Student: An exposed loop on this target, an FeS cluster biogenesis domain-containing protein, carries a phenylalanine between a leucine and a proline. How does the binder, a nanobody, meet it?

Target: MELHISSLAKERLKKSLGDQPGYFKLFYDTEGCGCNGIIVILIVDQPEQFDVEIDSNLFPFLVDPKQQHNLDESMKLDAEENYPAYKLSSDSNSFGSNIRVRDIRGSKTTTDESSSCLLS

Starting binder: EVQLVESGGGVVQPGRSLRLSCAASGFTISRNYMHWVRQAPGKGLEWIGNIWGDGSIDYNPSLKSLVTISRDDSTNTLYLQMNSLRAEDTAIYYCARSLGYVPASYVFQLDYWGKGTLVTVSS

In silico complex, binder last:
Amino acid sequence: MELHISSLAKERLKKSLGDQPGYFKLFYDTEGCGCNGIIVILIVDQPEQFDVEIDSNLFPFLVDPKQQHNLDESMKLDAEENYPAYKLSSDSNSFGSNIRVRDIRGSKTTTDESSSCLLS
Amino acid sequence: EVQLVESGGGVVQPGRSLRLSCAASGFTISRNYMHWVRQAPGKGLEWIGNIWGDGSIDYNPSLKSLVTISRDDSTNTLYLQMNSLRAEDTAIYYCARSLGYVPASYVFQLDYWGKGTLVTVSS
């Protein structure tokens, strides 16, 4: 799996990291449910044991292997010029156009096992 | 399996130059965040610089005039060129890989380390 990050997206991601250690993780969030998940860019303190590495032109992003099927082998991450949002896409799919960074360093994970939208 | 192997260390006279190599296997250095770090005898870790996946490079400001980081993507090898070496540059030099961003004051959190190569600057 690989991710090509635009120049603007790289600059904004670096700013979101600040002066603290941090890892980027692509997270398919089913909270706030309309029976569809959304992609969020998490900043986390450390990788989870079985996280999968996504190669990029910045440094690896992480993804839970249970969520890997929601993504494609080759993807692009772009930043909106005038908005604090990102777009994740591939040649064949769009994974979202209002993707946000959620910094969860030093707090509980945003992954809640109480996803209640659908049981299928 | 991820491996980092440094080489090119040894005894060198003050004022001379030395180039260190870091051969990487198990991953692609042009898709990773790579670092050079050193540790002088009896001292803590000192960050030298890093190279981002896209080839952009950051240096420790106190060392910027003395060092150059480069890489050869075809051989998956990271380099550290050191010039005008002084006795205080005597150290074990490590290359390292991180899966995330690690600021200079947090170099102890780098995820993967080589075994290091010793550079001794002695007249």
């Amino acid at each position: 799996m690989e991710l090509h990050i635009s120049s603007l997206a790289k600059e904004r991601l670096k700013k979101s990291l600040g002066d603290q250690p941090g890892y980027f993780k692509l997270f398919y969030d089913t909270e706030g449910c309309g029976c569809n998940g959304i992609i969020v860019i998490l900043i986390v303190d450390q990788p989870e044991q079985f996280d999968v590495e996504i190669d990029s032109n910045l440094f690896p992003f992480l993804v839970d292997p249970k969520q890997q099927h929601n993504l494609d082998e080759s993807m692009k991450l772009d930043a909106e010029e005038n908005y604090p949002a990102y777009k994740l896409s591939s040649d064949s799919n769009s994974f979202g156009s209002n993707i946000r960074v959620r910094d969860i360093r030093g707090s509980k994970t945003t992954t809640d096992e109480s996803s209640s939208c659908l049981l299928s | 399996e991820v491996q980092l192997v440094e080489s090119g260390g040894g005894v060198v006279q003050p004022g001379r130059s030395l180039r260190l190599s870091c051969a990487a296997s198990g991953f692609t250095i042009s898709r990773n965040y790579m670092h050079w770090v050193r540790q002088a005898p009896g001292k803590g870790l000192e960050w030298i610089g890093n190279i981002w996946g896209d080839g952009s490079i950051d240096y420790n400001p106190s060392l910027k005039s003395l060092v150059t980081i480069s890489r050869d993507d075809s051989t998956n090898t990271l380099y550290l060129q050191m010039n005008s070496l002084r006795a205080e540059d005597t150290a074990i030099y490590y290359c390292a890989r991180s899966l995330g961003y690690v600021p200079a004051s947090y170099v102890f959190q780098l995820d993967y380390w080589g075994k290091g190569t010793l550079v001794t600057v002695s007249s």

Tutor: That is the target's Phe59, and the binder's Tyr33, Trp52 and Tyr101 gather around it, one from each CDR loop. Numbering is sequential along each chain, without an antibody scheme. However plausible, these structures and binding effects are all computed rather than measured.

Student: In the first trial, is D111Q a gain-of-affinity mutation? The binder's Asp111, in CDR3, lies against target Tyr23 and hydrogen-bonds to it.

Tutor: Yes, predicted affinity improves, and D111Q enters the parent sequence, the best design so far. Glutamine keeps the hydrogen bond, though not the packing, and binder Leu99 now reaches target Pro47. Removing a negative charge near an acidic part of the target may help.

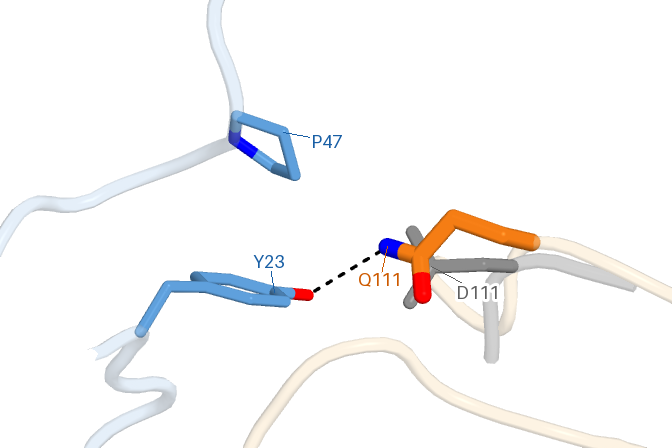
D111Q beside target Tyr23 and Pro47, with the old side chain gray, the new one orange and the target's residues blue. Dashes in these pictures mark polar contacts in a single prediction; a bond that most other predictions lack is treated as absent in the text.

Student: In CDR1, Arg31 forms a salt bridge with target Glu2 and touches Asp55 and Ser56, while binder Tyr33 meets target Phe59. Is my colleague right that R31W+Y33R binds more poorly than the parent sequence?

Tutor: Yes, far more poorly in the prediction. No reliable bound arrangement emerges. Losing both a charge pair and an aromatic contact could explain it, but their effects cannot be separated.

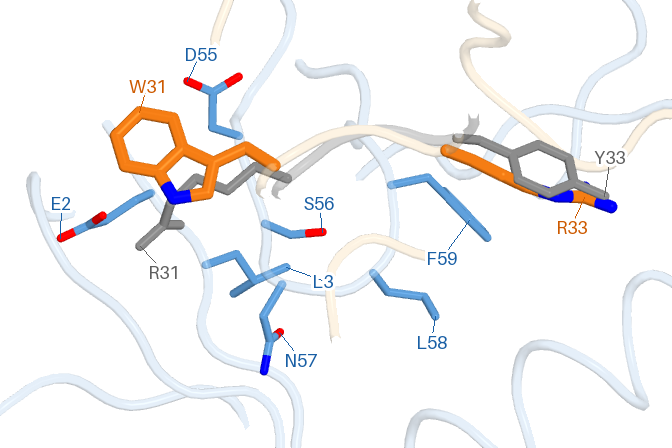
R31W+Y33R, with target residues including Glu2, Asp55, Ser56 and Phe59.

Student: Tyr106 in CDR3 hydrogen-bonds to target Gln20 and rests on Pro21. Say we engineer in Y106F. Gain, loss, or no real change?

Tutor: No real change is predicted, so tyrosine stays. Phenylalanine keeps the proline contact without the hydrogen bond, suggesting that the hydroxyl adds little.

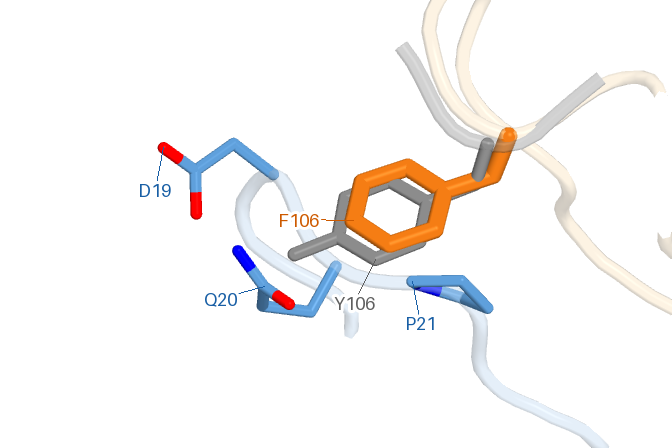
Y106F beside target Asp19, Gln20 and Pro21.

Student: How would A104P+F108Y change the interaction? Neither CDR3 residue touches the target consistently.

Tutor: It likely wouldn't change predicted binding, and the pair is dropped. The replacements make no lasting contact either, which is probably why.

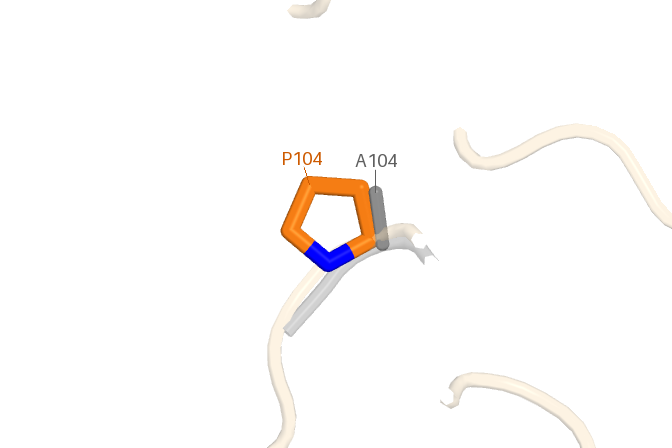
A104P, with no target residue near enough to draw.

Student: Gly100 in CDR3 only grazes target Gly22, Tyr23 and Phe59. Does G100N raise affinity?

Tutor: No, computed affinity drops sharply, and the binder's placement becomes uncertain. There may be no room for a side chain, or the loop may need glycine's backbone freedom.

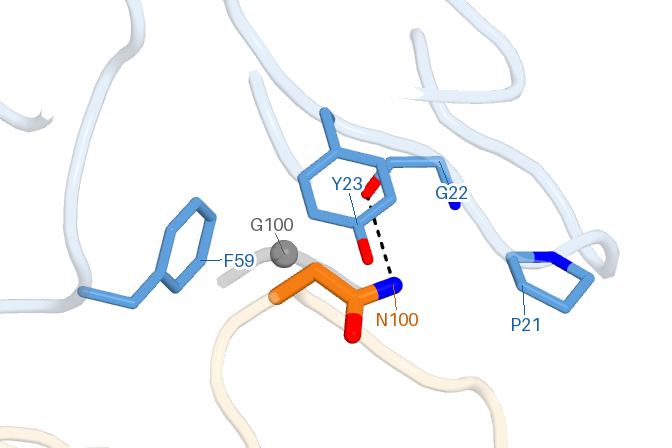
G100N among target Pro21, Gly22, Tyr23 and Phe59.

Student: Gly53 in CDR2 shares a backbone hydrogen bond with target Leu58, and Leu99 in CDR3 sits against target Tyr23, Pro47 and Glu53. My colleague expects G53N+L99M to bind more tightly. Your opinion?

Tutor: It is predicted to bind more weakly. Asparagine keeps the backbone bond, adds a bond to the backbone of target Ser56 and touches Asn57 through Phe59, but methionine hardly engages. Binder Arg31 also loses target Glu2 and Asp55, and binder Tyr33 loses Phe59. The losses seem to outweigh the gains, though neither mutation can be blamed alone.

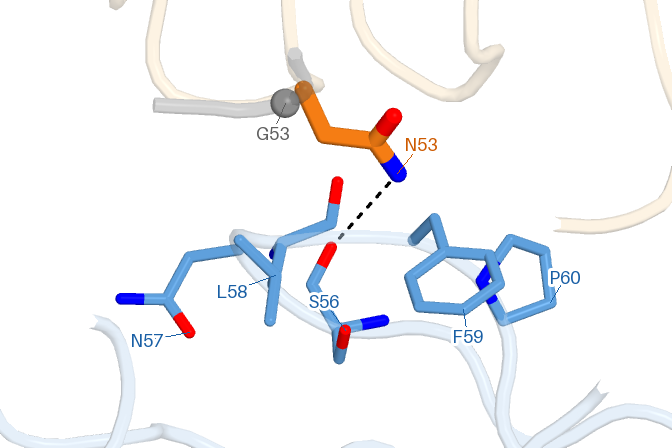
G53N beside the target stretch from Ser56 to Pro60.

Student: The binder's own Ser56, in CDR2, brushes target Lys14, while its Tyr106 holds target Gln20 and Pro21. With S56N+Y106R, is it gain, loss, or no real change?

Tutor: A large predicted loss. There is no trustworthy structure to read contacts from. Removing the ring from the proline is one possible cause, but this trial doesn't isolate it.

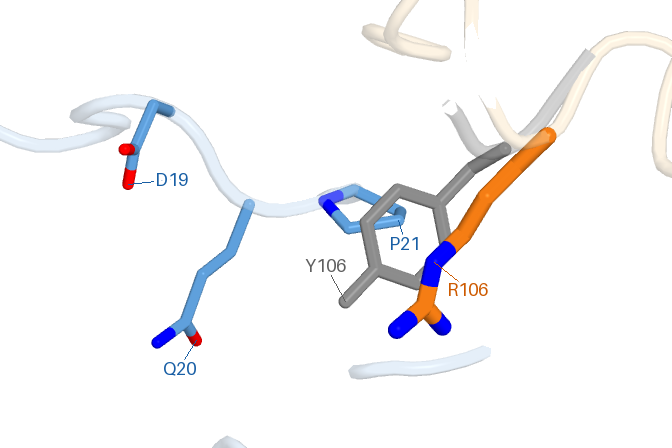
Y106R beside target Asp19, Gln20 and Pro21.

Student: How would R31H change the interaction, given the arginine's salt bridge to target Glu2 and its contacts with Asp55 and Ser56?

Tutor: It would strengthen it, by the prediction, and R31H joins the parent sequence. Histidine keeps only the contact with target Ser56, so the contacts don't explain the gain.

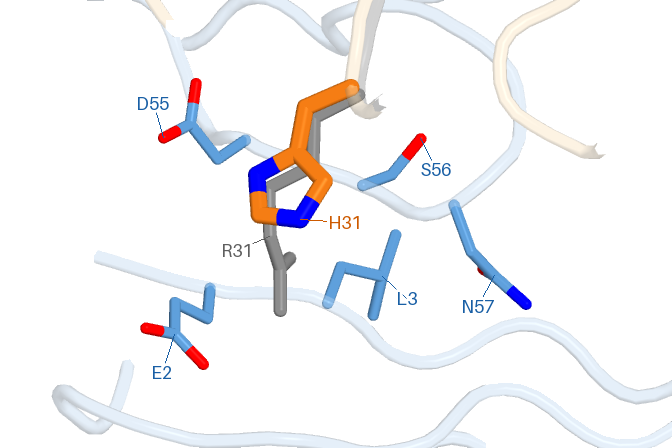
R31H, with target residues including Glu2, Asp55 and Ser56.

Student: Is G53W a gain-of-affinity mutation? That glycine still bonds to the backbone of target Leu58.

Tutor: No, it greatly reduces modelled affinity. Tryptophan keeps the bond and lies against target Leu58, Phe59 and Pro60, but the binder shifts. Its Tyr101 gains a hydrogen bond to the backbone of target Gly18, while its His31, Asn32 and Asp54 lose target Ser56, Pro60 and Lys14, respectively. The bulky ring probably pries the neighbouring contacts apart.

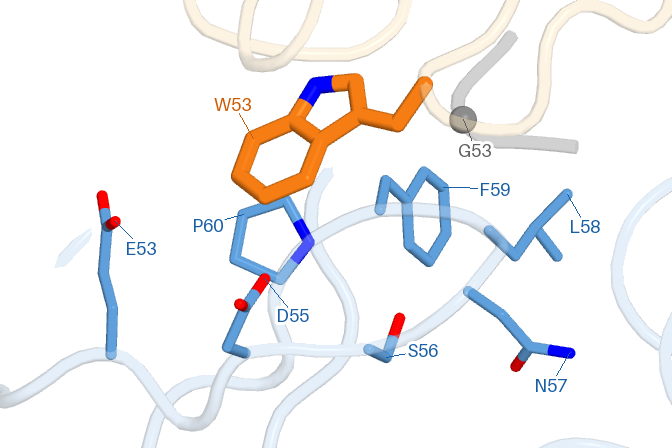
G53W, with target residues including Leu58, Phe59 and Pro60.

Student: In the current parent sequence, Tyr106 simply rests on target Pro21. Is it true, as my colleague thinks, that Y106K binds more poorly?

Tutor: Yes, predicted binding is much weaker. Lysine still reaches the proline, but binder Tyr101 comes away from target Phe59. The ring at 106 may help support the shape of CDR3.

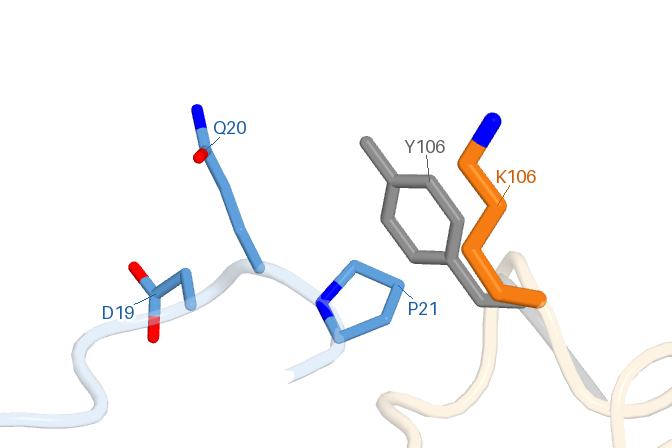
Y106K beside target Asp19, Gln20 and Pro21.

Student: Ser98 in CDR3 makes only glancing contact with target Pro60. Say we introduce S98E. Gain, loss, or neither?

Tutor: A heavy loss is predicted, with no dependable binding geometry. A longer, charged side chain may not fit at the base of this loop.

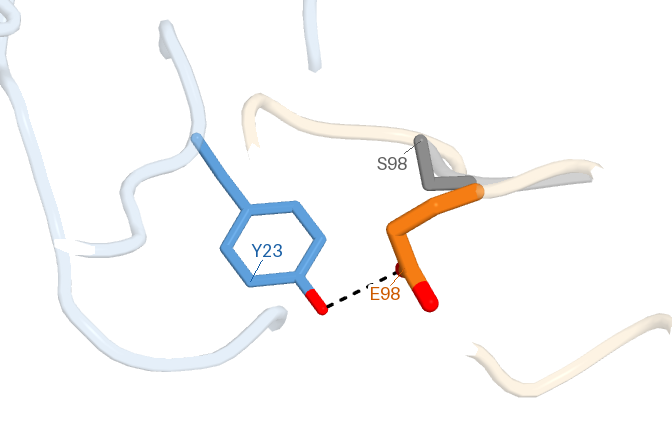
S98E with target Tyr23.

Student: What would Y106L do to the interaction, replacing the ring on target Pro21 with leucine?

Tutor: It is expected to weaken it greatly. As with lysine, the proline contact survives while binder Tyr101 loses target Phe59. Since phenylalanine is tolerated, the position seems to need an aromatic ring, and hydrophobicity alone is not enough.

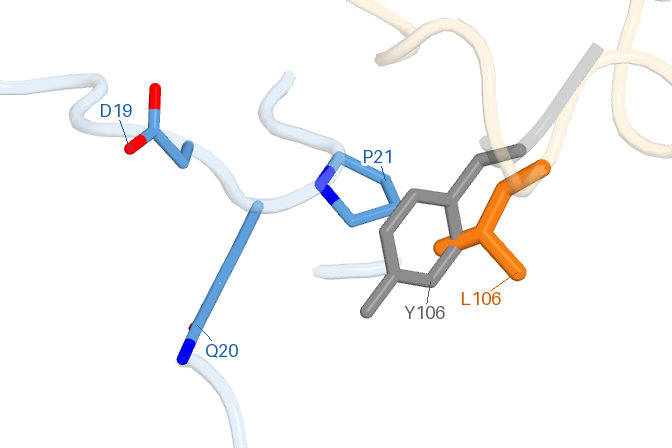
Y106L beside target Asp19, Gln20 and Pro21.

Student: Binder Ser56 skims target Lys14. Binder Tyr101 contacts target Leu17, Asp19, Gln20 and Phe59, and shares a backbone hydrogen bond with Gly22. Does S56D+Y101F raise affinity?

Tutor: Yes, computed affinity improves, and both mutations enter the parent sequence. Aspartate forms a salt bridge with target Lys14, while phenylalanine keeps the tyrosine's contacts except Phe59. The new charge pair is a plausible cause, but neither mutation appears alone.

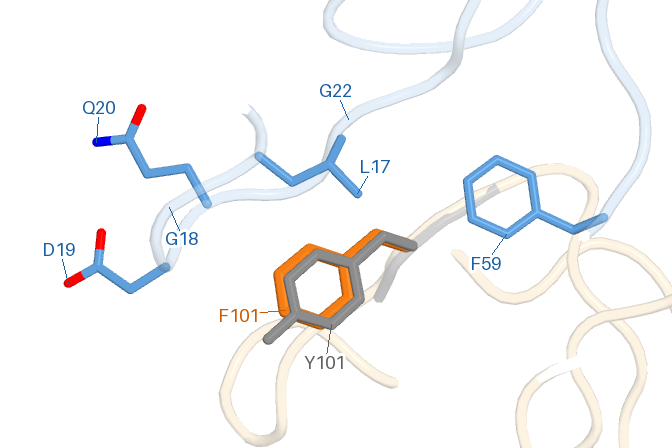
Y101F, with target residues including Leu17, Gln20, Gly22 and Phe59.

Student: Binder Gly53 bonds to target Leu58, and binder Phe101 lies on target Leu17, Asp19 and Gln20 while bonding to Gly22. My colleague thinks G53F+F101I binds more poorly. Do you agree?

Tutor: Yes, the prediction is far worse, and it leaves the binder's position unresolved. Crowding at 53, as suspected with tryptophan, or losing the flat ring at 101 could each contribute.

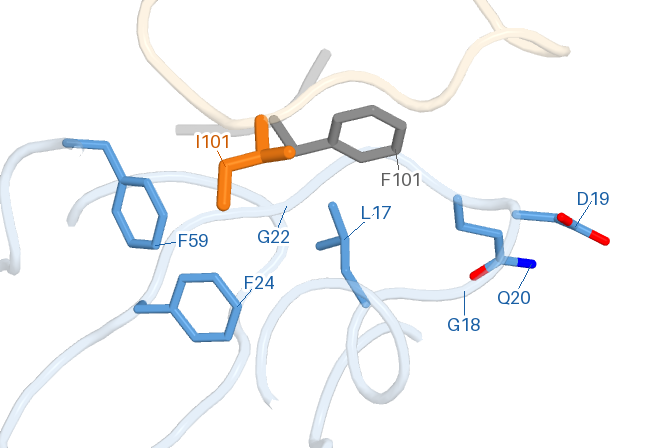
F101I, with target residues including Leu17, Gly22, Phe24 and Phe59.

Student: Starting from those same contacts, say we make G53S+F101Y. Gain, loss, or no real change?

Tutor: No real change in predicted binding, so the parent sequence stands. Serine hydrogen-bonds to the backbone of target Asn57 and Leu58, and tyrosine regains target Phe59. Binder Val102 and Gln111 pick up target Tyr23 and Pro47, respectively. However, binder Trp52 loses target Leu17, binder Asp54 loses target Lys10, and binder Asp56 loses its salt bridge. These changes may roughly cancel.

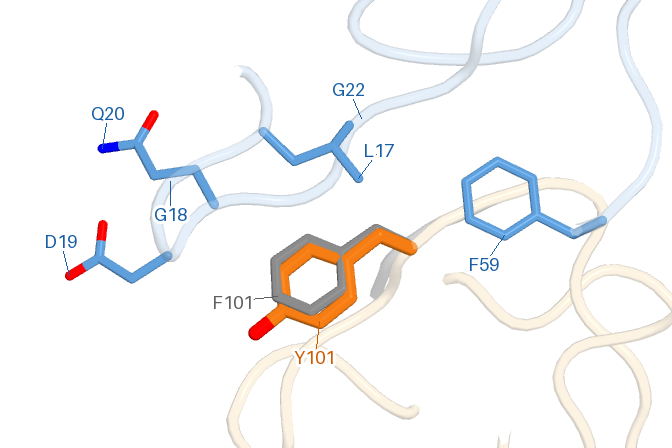
F101Y, with target residues including Leu17, Asp19, Gln20 and Phe59.

Student: Which design is best overall?

Tutor: The one carrying R31H+S56D+Y101F+D111Q. It is predicted to bind far better than the start, with moderate confidence in the modelled interface.

Its sequence: EVQLVESGGGVVQPGRSLRLSCAASGFTISHNYMHWVRQAPGKGLEWIGNIWGDGDIDYNPSLKSLVTISRDDSTNTLYLQMNSLRAEDTAIYYCARSLGFVPASYVFQLQYWGKGTLVTVSS

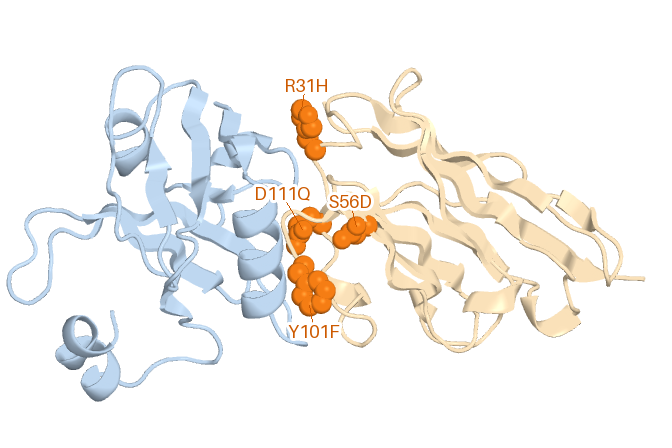
The final complex, with the target pale blue, the binder pale orange and the side chains that differ from the start as orange spheres.

Student: So what does this target want from a binder?

Tutor: The predictions favor aromatic rings against its loops: binder Tyr33 and Trp52 at target Phe59, phenylalanine or perhaps tyrosine at binder 101 beside target Leu17, Asp19 and Gln20, and either ring at binder 106 on target Pro21. Binder Leu99 adds hydrophobic packing against target Tyr23, Pro47 and Pro60.

Around these, they favor matched polar groups: binder Asp54 and Asp56 at target Lys14, binder Arg97 at target Glu53, neutral Gln111 at target Tyr23, and His31 at target Asp55 and Ser56.

They also favor keeping binder positions 53, 98 and 100 small, and preserving the backbone bonds to target Leu58 and Gly22. They disfavor a bulky ring at 53, glutamate at 98, asparagine at 100, and lysine or leucine at 106.